# Side-chain preferences of a minibinder against a DUF6933 domain-containing protein

The starting design was a 63-residue minibinder that lay with its second and third helices against a DUF6933 domain-containing protein. Structures were predicted, and effects on binding were judged computationally from the modelled interface, without experimental measurement.

Target sequence, possibly one domain of the protein: MKRTKIHTTKKLQKLVKKLISTDQNHDSGKLGKWNGTVFYVDRKKCWLLTNGLTKYNVILTDIKASDLTNIDSIFKESFFGQLVYDGIITDFEKLDLIIGQLEFLPTDNDRKTTGYQNHRLRDLDWWKYEFGSLENMPIKDLTNRLNTSPIHIGKGHKTSDYTDSIKEMEKLLAE

Starting binder sequence: MREEIKEYFLKNKDKIKNAEDFVKIFIEAFSELIEKYGEEEAEKYYDELFQIFVFLYRVYILR

A model of the two together, with the target as the first chain:
Amino acid sequence: MKRTKIHTTKKLQKLVKKLISTDQNHDSGKLGKWNGTVFYVDRKKCWLLTNGLTKYNVILTDIKASDLTNIDSIFKESFFGQLVYDGIITDFEKLDLIIGQLEFLPTDNDRKTTGYQNHRLRDLDWWKYEFGSLENMPIKDLTNRLNTSPIHIGKGHKTSDYTDSIKEMEKLLAE
Amino acid sequence: MREEIKEYFLKNKDKIKNAEDFVKIFIEAFSELIEKYGEEEAEKYYDELFQIFVFLYRVYILR
């Protein structure tokens, strides 16, 4: 069975402390690892999960300690919902198999991905102010805006060195 | 360079309708910074300048 590795910031690690794994011998799933962190809206804990290969973002809202028992399902449903919202077609059964079980790990010190996340948290901070409350934030639409923004993946400064997270995730899922 | 990339975005924001426009305008802006400061100096700040442009794009264009 494949496992989907989620490397956690210190903030997220504290919330999933009992789930943190030290066993690193599992094969990576085809989507590779994700980096996860926490942000707050109205005292509610929300997770920003960013795929390391594609910089594709998924937001989980209002995650409580009681939700951790079902966190695999919550992630899969939210990720699938975001894929559909973003126009990436796959079926849930195939996505479920690709993801398998979540495995939470300490930080992998991937500064490129965590640096990207820090900028996205500033975007979310701006929208938090703009919309005023979690109930008023159109989470799938805001996450779509994160996923359609240009990212630099090449070594140069040509148009071919730029893409977006939706294009990269769609390619990865089609492989 | 930070204020210059912001000014460049704001001056050209009416030309930025999508991601293709974003990339073209950013490449032009960065080329001007290379001419002004030299390639080596501009490259040190490339990632920061790009992320400033991305932030402004999300706030003012994608809203």

Below, residues numbered above 100 belong to the target and all others to the binder. Helix 2 rested on the target's loop residues, with A19, F22 and V23 against P150, and I27 and F30 against H157. From helix 3, E43, Y46 and F50 met the same region, while Q51, R58 and V59 reached the helical surface between H119 and W127. The binder's tail lay against R145.

## Contacts around P150, H157 and Y162

F50→L, in helix 3, was predicted to be severely damaging, and the starting design remained the parent sequence. The phenylalanine had nestled against P150, I151 and Y162. A smaller leucine may have filled this hydrophobic site poorly, but the mutant could not be placed reliably, leaving its contacts unknown.

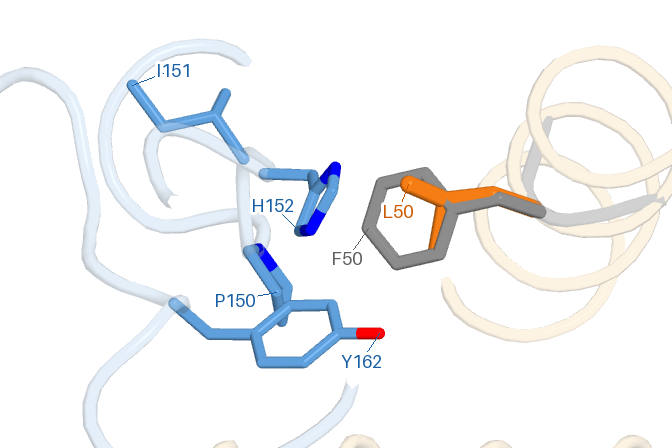
F50→L laid onto the earlier design's pose, with the old side chain in gray, the new one in orange and target P150, I151, H152 and Y162 in blue. Each close-up shows one of several predicted models, with close polar atoms joined by dashes; the text goes by what most predictions agree on, which may be fewer bonds.

I27→T, in helix 2, underperformed in silico and was dropped. Isoleucine had spanned H157, K158, T159 and Y162, a surface that the shorter, more polar threonine would plausibly cover less well. The modelled placement was again too uncertain to show the new contacts.

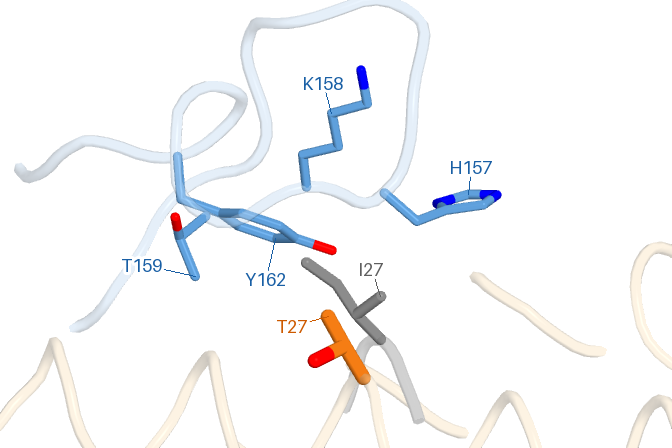
I27→T beside target H157, K158, T159 and Y162.

Y46→H, in helix 3, was predicted to strengthen binding and entered the parent sequence. Histidine preserved the tyrosine's packing against H152 and H157 and its hydrogen bond to Y162, and added a hydrogen bond to H157. The compact polar ring seemed to suit this site, although the A19–P150, R58–R120 and L62–R145 packing contacts lapsed.

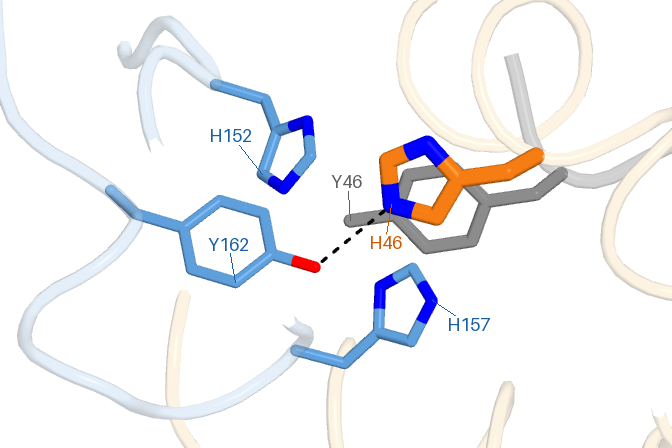
Y46→H among target H152, H157 and Y162.

For F30→R + H46→T, the predicted effect was negative, and neither swap was kept. On helix 2, arginine lay against H157 as phenylalanine had and also hydrogen-bonded to it. Threonine only grazed H157 and lost H152 and Y162. These losses may have outweighed new packing by F55, R58 and L62, but the swaps were not separated.

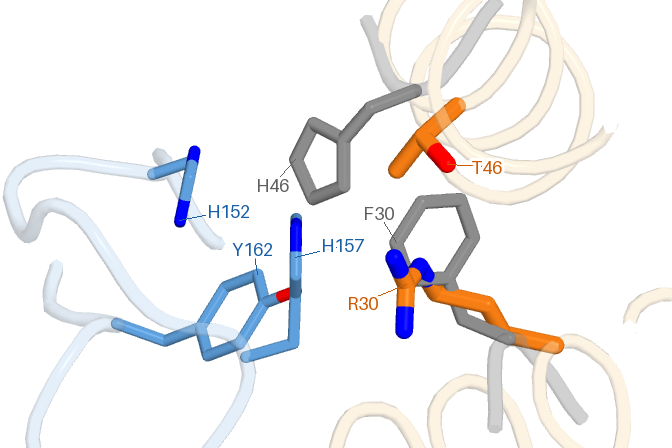
F30→R + H46→T with target H152, H157 and Y162.

## The middle of helix 3 and the adjoining helix 2 surface

Q51→N + V54→I outperformed the parent sequence in silico, and both swaps were carried forward. Asparagine retained the glutamine's contact with H119 and hydrogen bond to R120. Valine had merely skirted R120, S149 and P150, whereas the larger isoleucine settled against P150. A salt bridge also appeared between D47 and K112. Either swap, or both, could have supplied the gain.

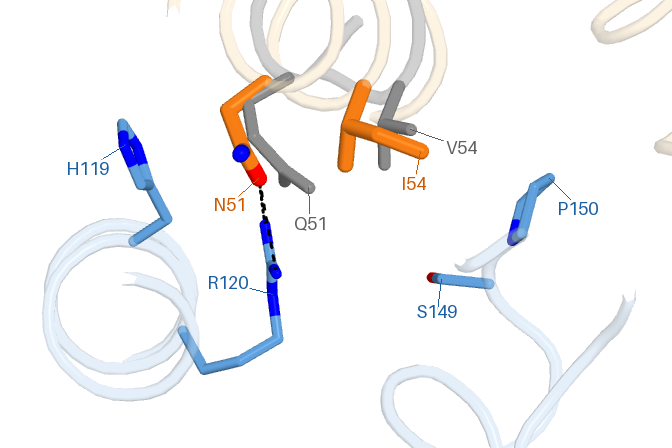
Q51→N + V54→I facing target H119, R120, S149 and P150.

H46→L was predicted to weaken binding sharply, so histidine stayed. Leucine still touched H152 but lost H157, and its hydrocarbon side chain could not hydrogen-bond to Y162. The D47–K112 bridge also disappeared. Hydrophobic bulk alone appeared insufficient here.

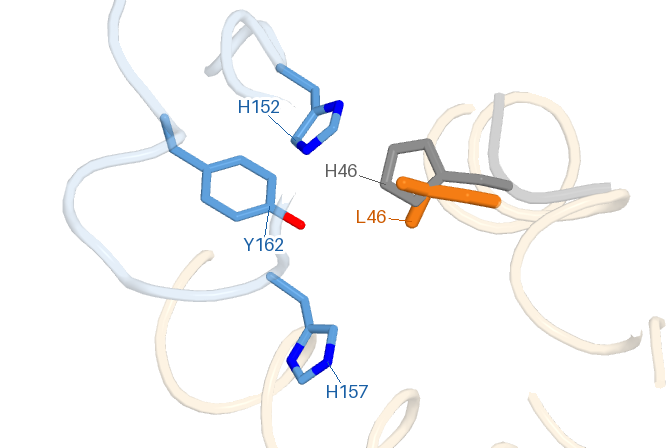
H46→L beside target H152, H157 and Y162.

F50→L, repeated in the current parent sequence, was predicted to be tolerated, though it was not adopted. Leucine held Y162 but gave up P150 and I151, while I54 gained contact with S149. The intervening swaps may have made the interface less dependent on the aromatic ring.

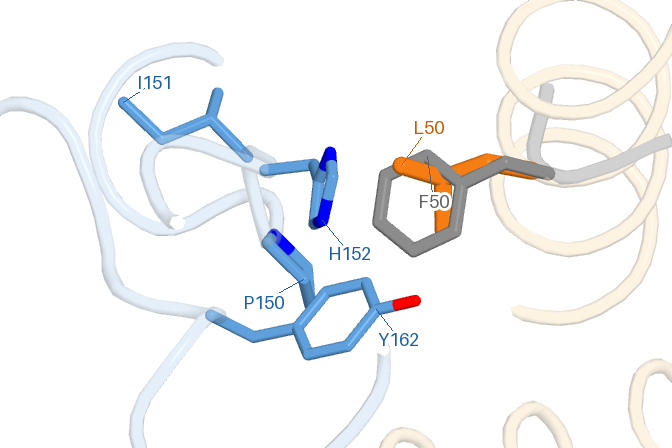
F50→L with target P150, I151, H152 and Y162.

F26→M, in helix 2, had a strongly negative predicted effect and was discarded. Phenylalanine had rested against Y162, whereas methionine found no stable partner on the target. The I27–T159 and D47–K112 contacts were lost, although H46, R58 and R63 gained others. The rigid ring may have helped position the helices.

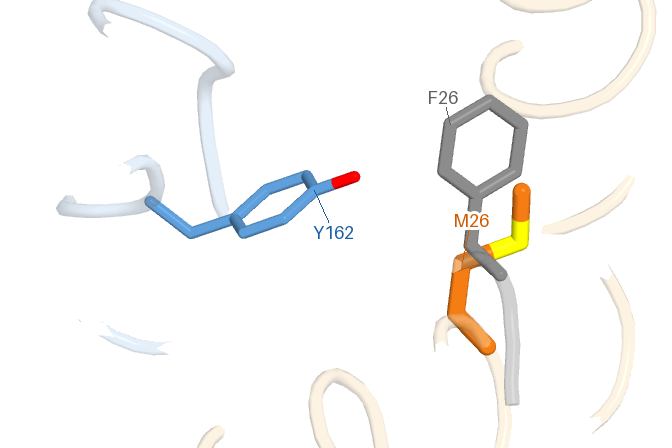
F26→M near target Y162.

## The end of helix 3

R58→H was predicted to be highly advantageous and joined the parent sequence. Arginine had lain against D123 and W127, forming a salt bridge with D123. Histidine kept that packing and hydrogen-bonded to both D123 and S149. Elsewhere, F55 met D123 and L62 engaged R145, while the F26–Y162 and D47–K112 contacts lapsed. A compact, largely neutral ring may fit better than a long cation so close to the target's R120.

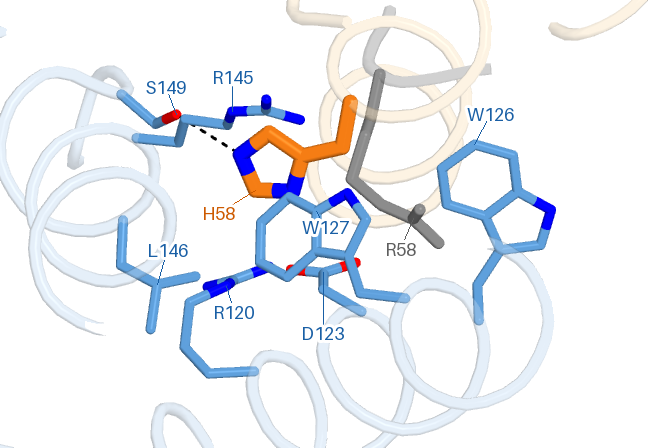
R58→H surrounded by target R120, D123, W127 and S149.

Y57→I underperformed badly in silico, and tyrosine was retained. It had only brushed S149 and P150, and isoleucine made no lasting contact. A19 lost P150, while H46 gained packing against Y162. These small changes did not explain so large an effect.

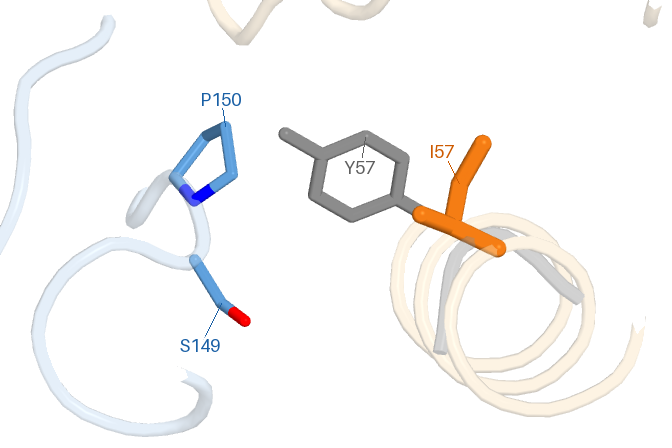
Y57→I near target S149 and P150.

## The central interface and its rim

D47→L + F50→L, both in helix 3, left predicted binding essentially unchanged, and the parent sequence stood. Aspartate had scarcely reached H152, and its replacement had no steady partner. L50 again kept only Y162, and A19 lost P150. New packing of F26 against Y162 and of I54 against R120 and S149 may have compensated.

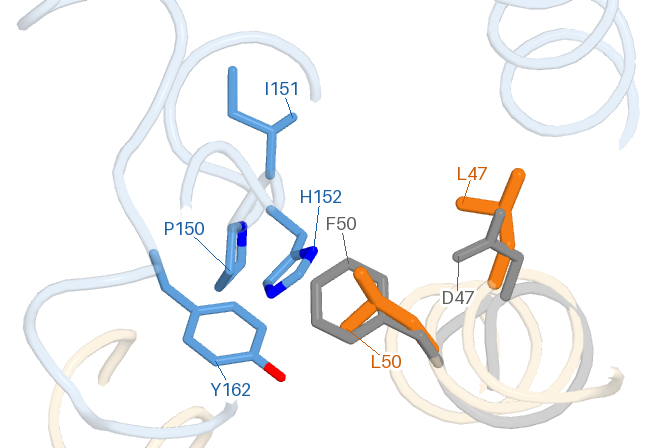
D47→L + F50→L with target P150, I151, H152 and Y162.

N51→V was predicted to weaken binding and was not kept. Valine preserved the contact with H119 but lost the hydrogen bond to R120, which both glutamine and asparagine had made. The V23–T159 and F55–D123 contacts also vanished. An amide therefore seemed better matched to this polar patch.

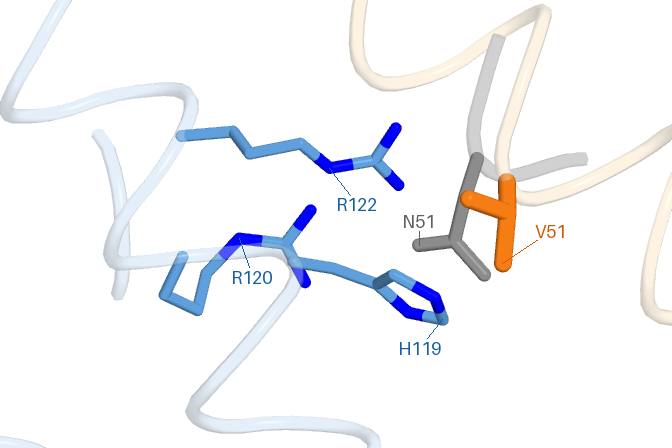
N51→V facing target H119, R120 and R122.

The predicted effect of A19→L + H46→K was strongly negative, and the mutant was set aside. On helix 2, leucine touched P150 as alanine had. Lysine packed against and hydrogen-bonded to H157 but lost H152 and Y162. This echoed the earlier losses at position 46, although a contribution from L19 could not be excluded.

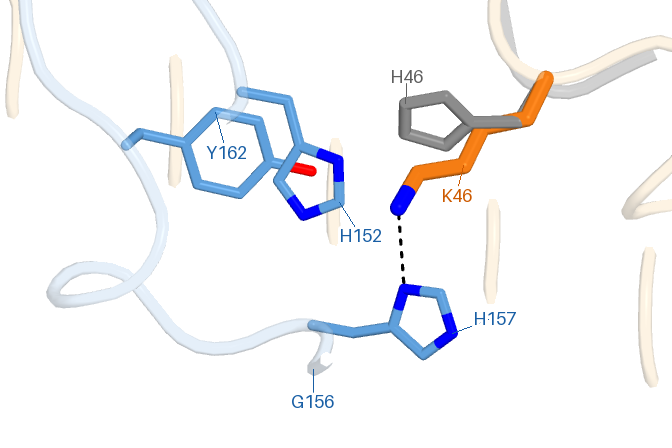
H46→K among target H152, G156, H157 and Y162.

A19→G was neutral in silico, and alanine remained. Without the methyl group, contact with P150 became marginal. The N51–R120 hydrogen bond and F55–D123 packing were lost as F26 regained Y162, suggesting that those losses alone had not accounted for the N51→V result.

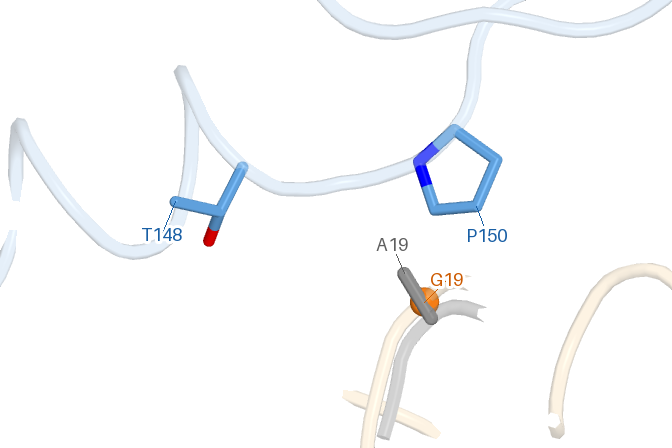
A19→G beside target T148 and P150.

I27→L + I34→N, both in helix 2, was predicted to be tolerated but was not carried forward. Leucine reproduced the isoleucine's contacts with H157, K158, T159 and Y162, consistent with a preference for a nonpolar side chain larger than threonine. I34 had hardly touched H157, so little was forfeited when asparagine made no stable contact.

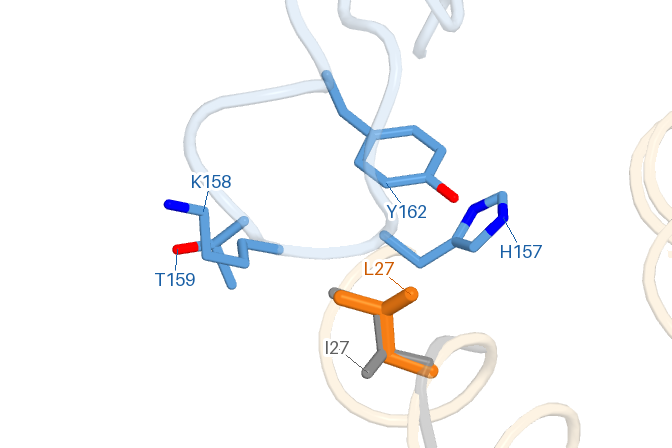
I27→L against target H157, K158, T159 and Y162.

E43→D, early in helix 3, made no appreciable difference to predicted binding, and glutamate stayed. The shorter acid no longer packed against H157 but still hydrogen-bonded to it, suggesting that the packing was dispensable.

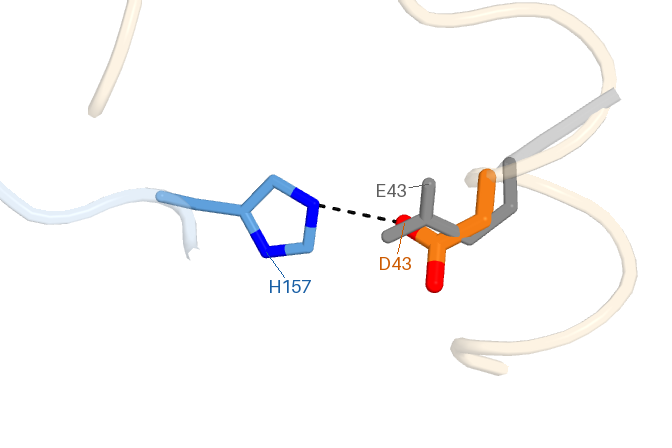
E43→D beside target H157.

## Contacts around D123, R145 and S149

H46→T + H58→D was predicted to be very damaging and was rejected. Threonine retained only H157, losing H152 and Y162. Aspartate formed a salt bridge with R120 but lost W127 and S149 and placed its negative charge beside D123. N51 also disengaged from H119 and R120. Charge repulsion and the losses at position 46 were both plausible causes.

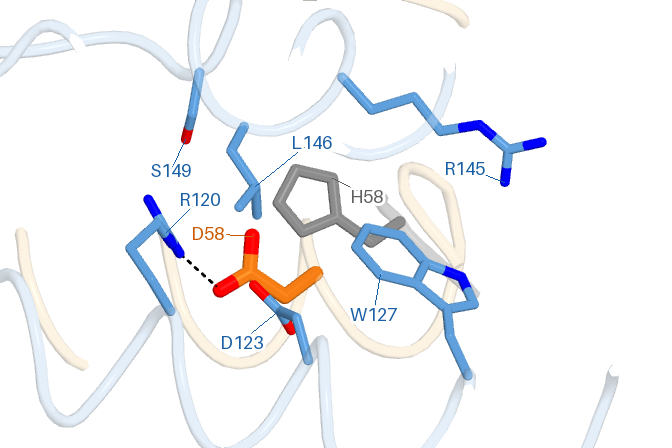
H58→D among target R120, D123, W127 and S149.

L62→S, in the binder's tail, underperformed in silico, so leucine was kept. The backbone hydrogen bond to R145 survived, but packing against that residue did not. Leucine probably contributed by covering the nonpolar part of the arginine side chain.

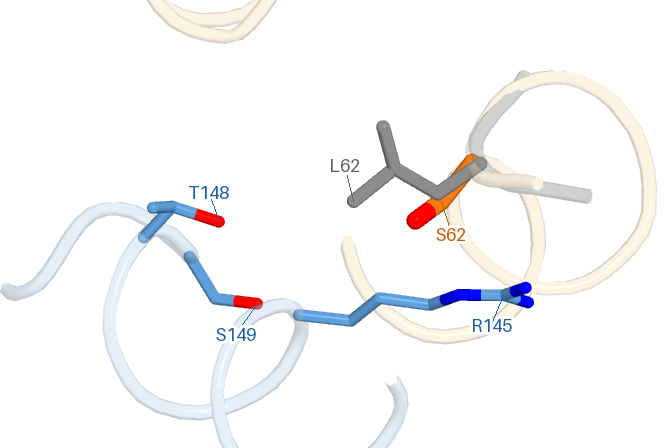
L62→S near target R145, T148 and S149.

H58→Q was predicted to weaken binding greatly and was not adopted. Glutamine maintained packing against D123 and W127 and the hydrogen bond to S149, but lacked the one to D123. That bond, or the ring shape that oriented it, appeared to matter more than the packing gained by F26 and I54.

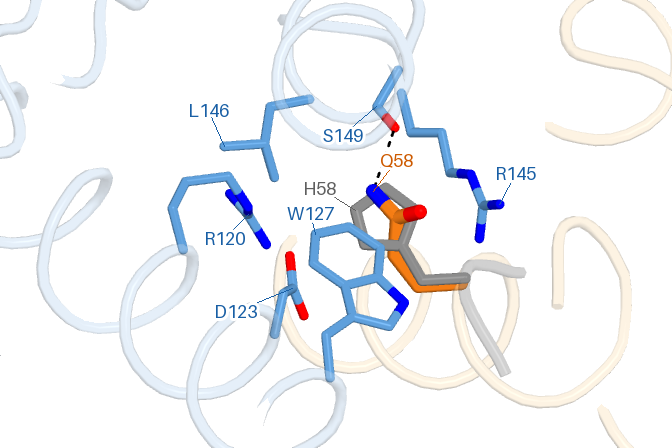
H58→Q with target R120, D123, W127 and S149.

## The interface as a whole

The best design carried Y46→H + Q51→N + V54→I + R58→H. It far outperformed the starting design in silico, and its interface was modelled with confidence.

Final binder sequence: MREEIKEYFLKNKDKIKNAEDFVKIFIEAFSELIEKYGEEEAEKYHDELFNIFIFLYHVYILR

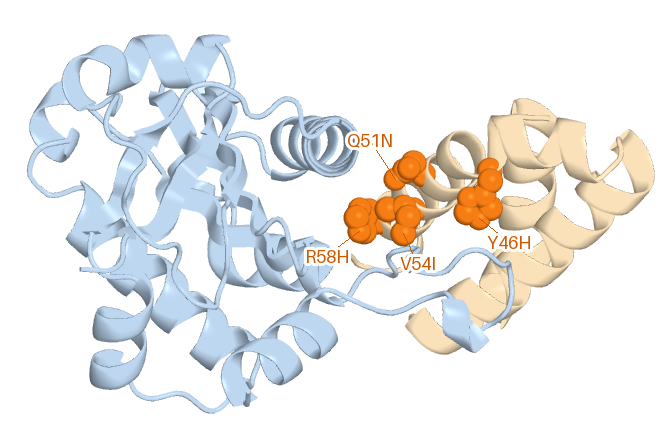
The final complex, with the target in pale blue, the binder in pale orange and the side chains that differ from the start as orange spheres.

The predictions favored histidine at two polar sites: position 46, packing against H152 and H157 while hydrogen-bonding to Y162, and position 58, linking D123 and S149 beside W127. They also favored an amide at 51 facing H119 and R120, with asparagine there and isoleucine at 54 supported as a pair. Hydrophobic side chains at 22, 23, 27, 30, 50 and 54 covered the target's loop surface, and leucine at 62 covered R145. Aromatic residues were preferred at 26 and 57 despite their sparse contacts.

The computed outcomes argued against threonine at 27, methionine at 26, leucine at 46, valine at 51, isoleucine at 57, glutamine at 58 and serine at 62. Threonine or lysine at 46 and aspartate at 58 also looked unfavorable, though they were seen only in double mutants. Glycine at 19, leucine at 27 and aspartate at 43 were predicted to be tolerated, as was leucine at 50, but only after the surrounding interface had improved.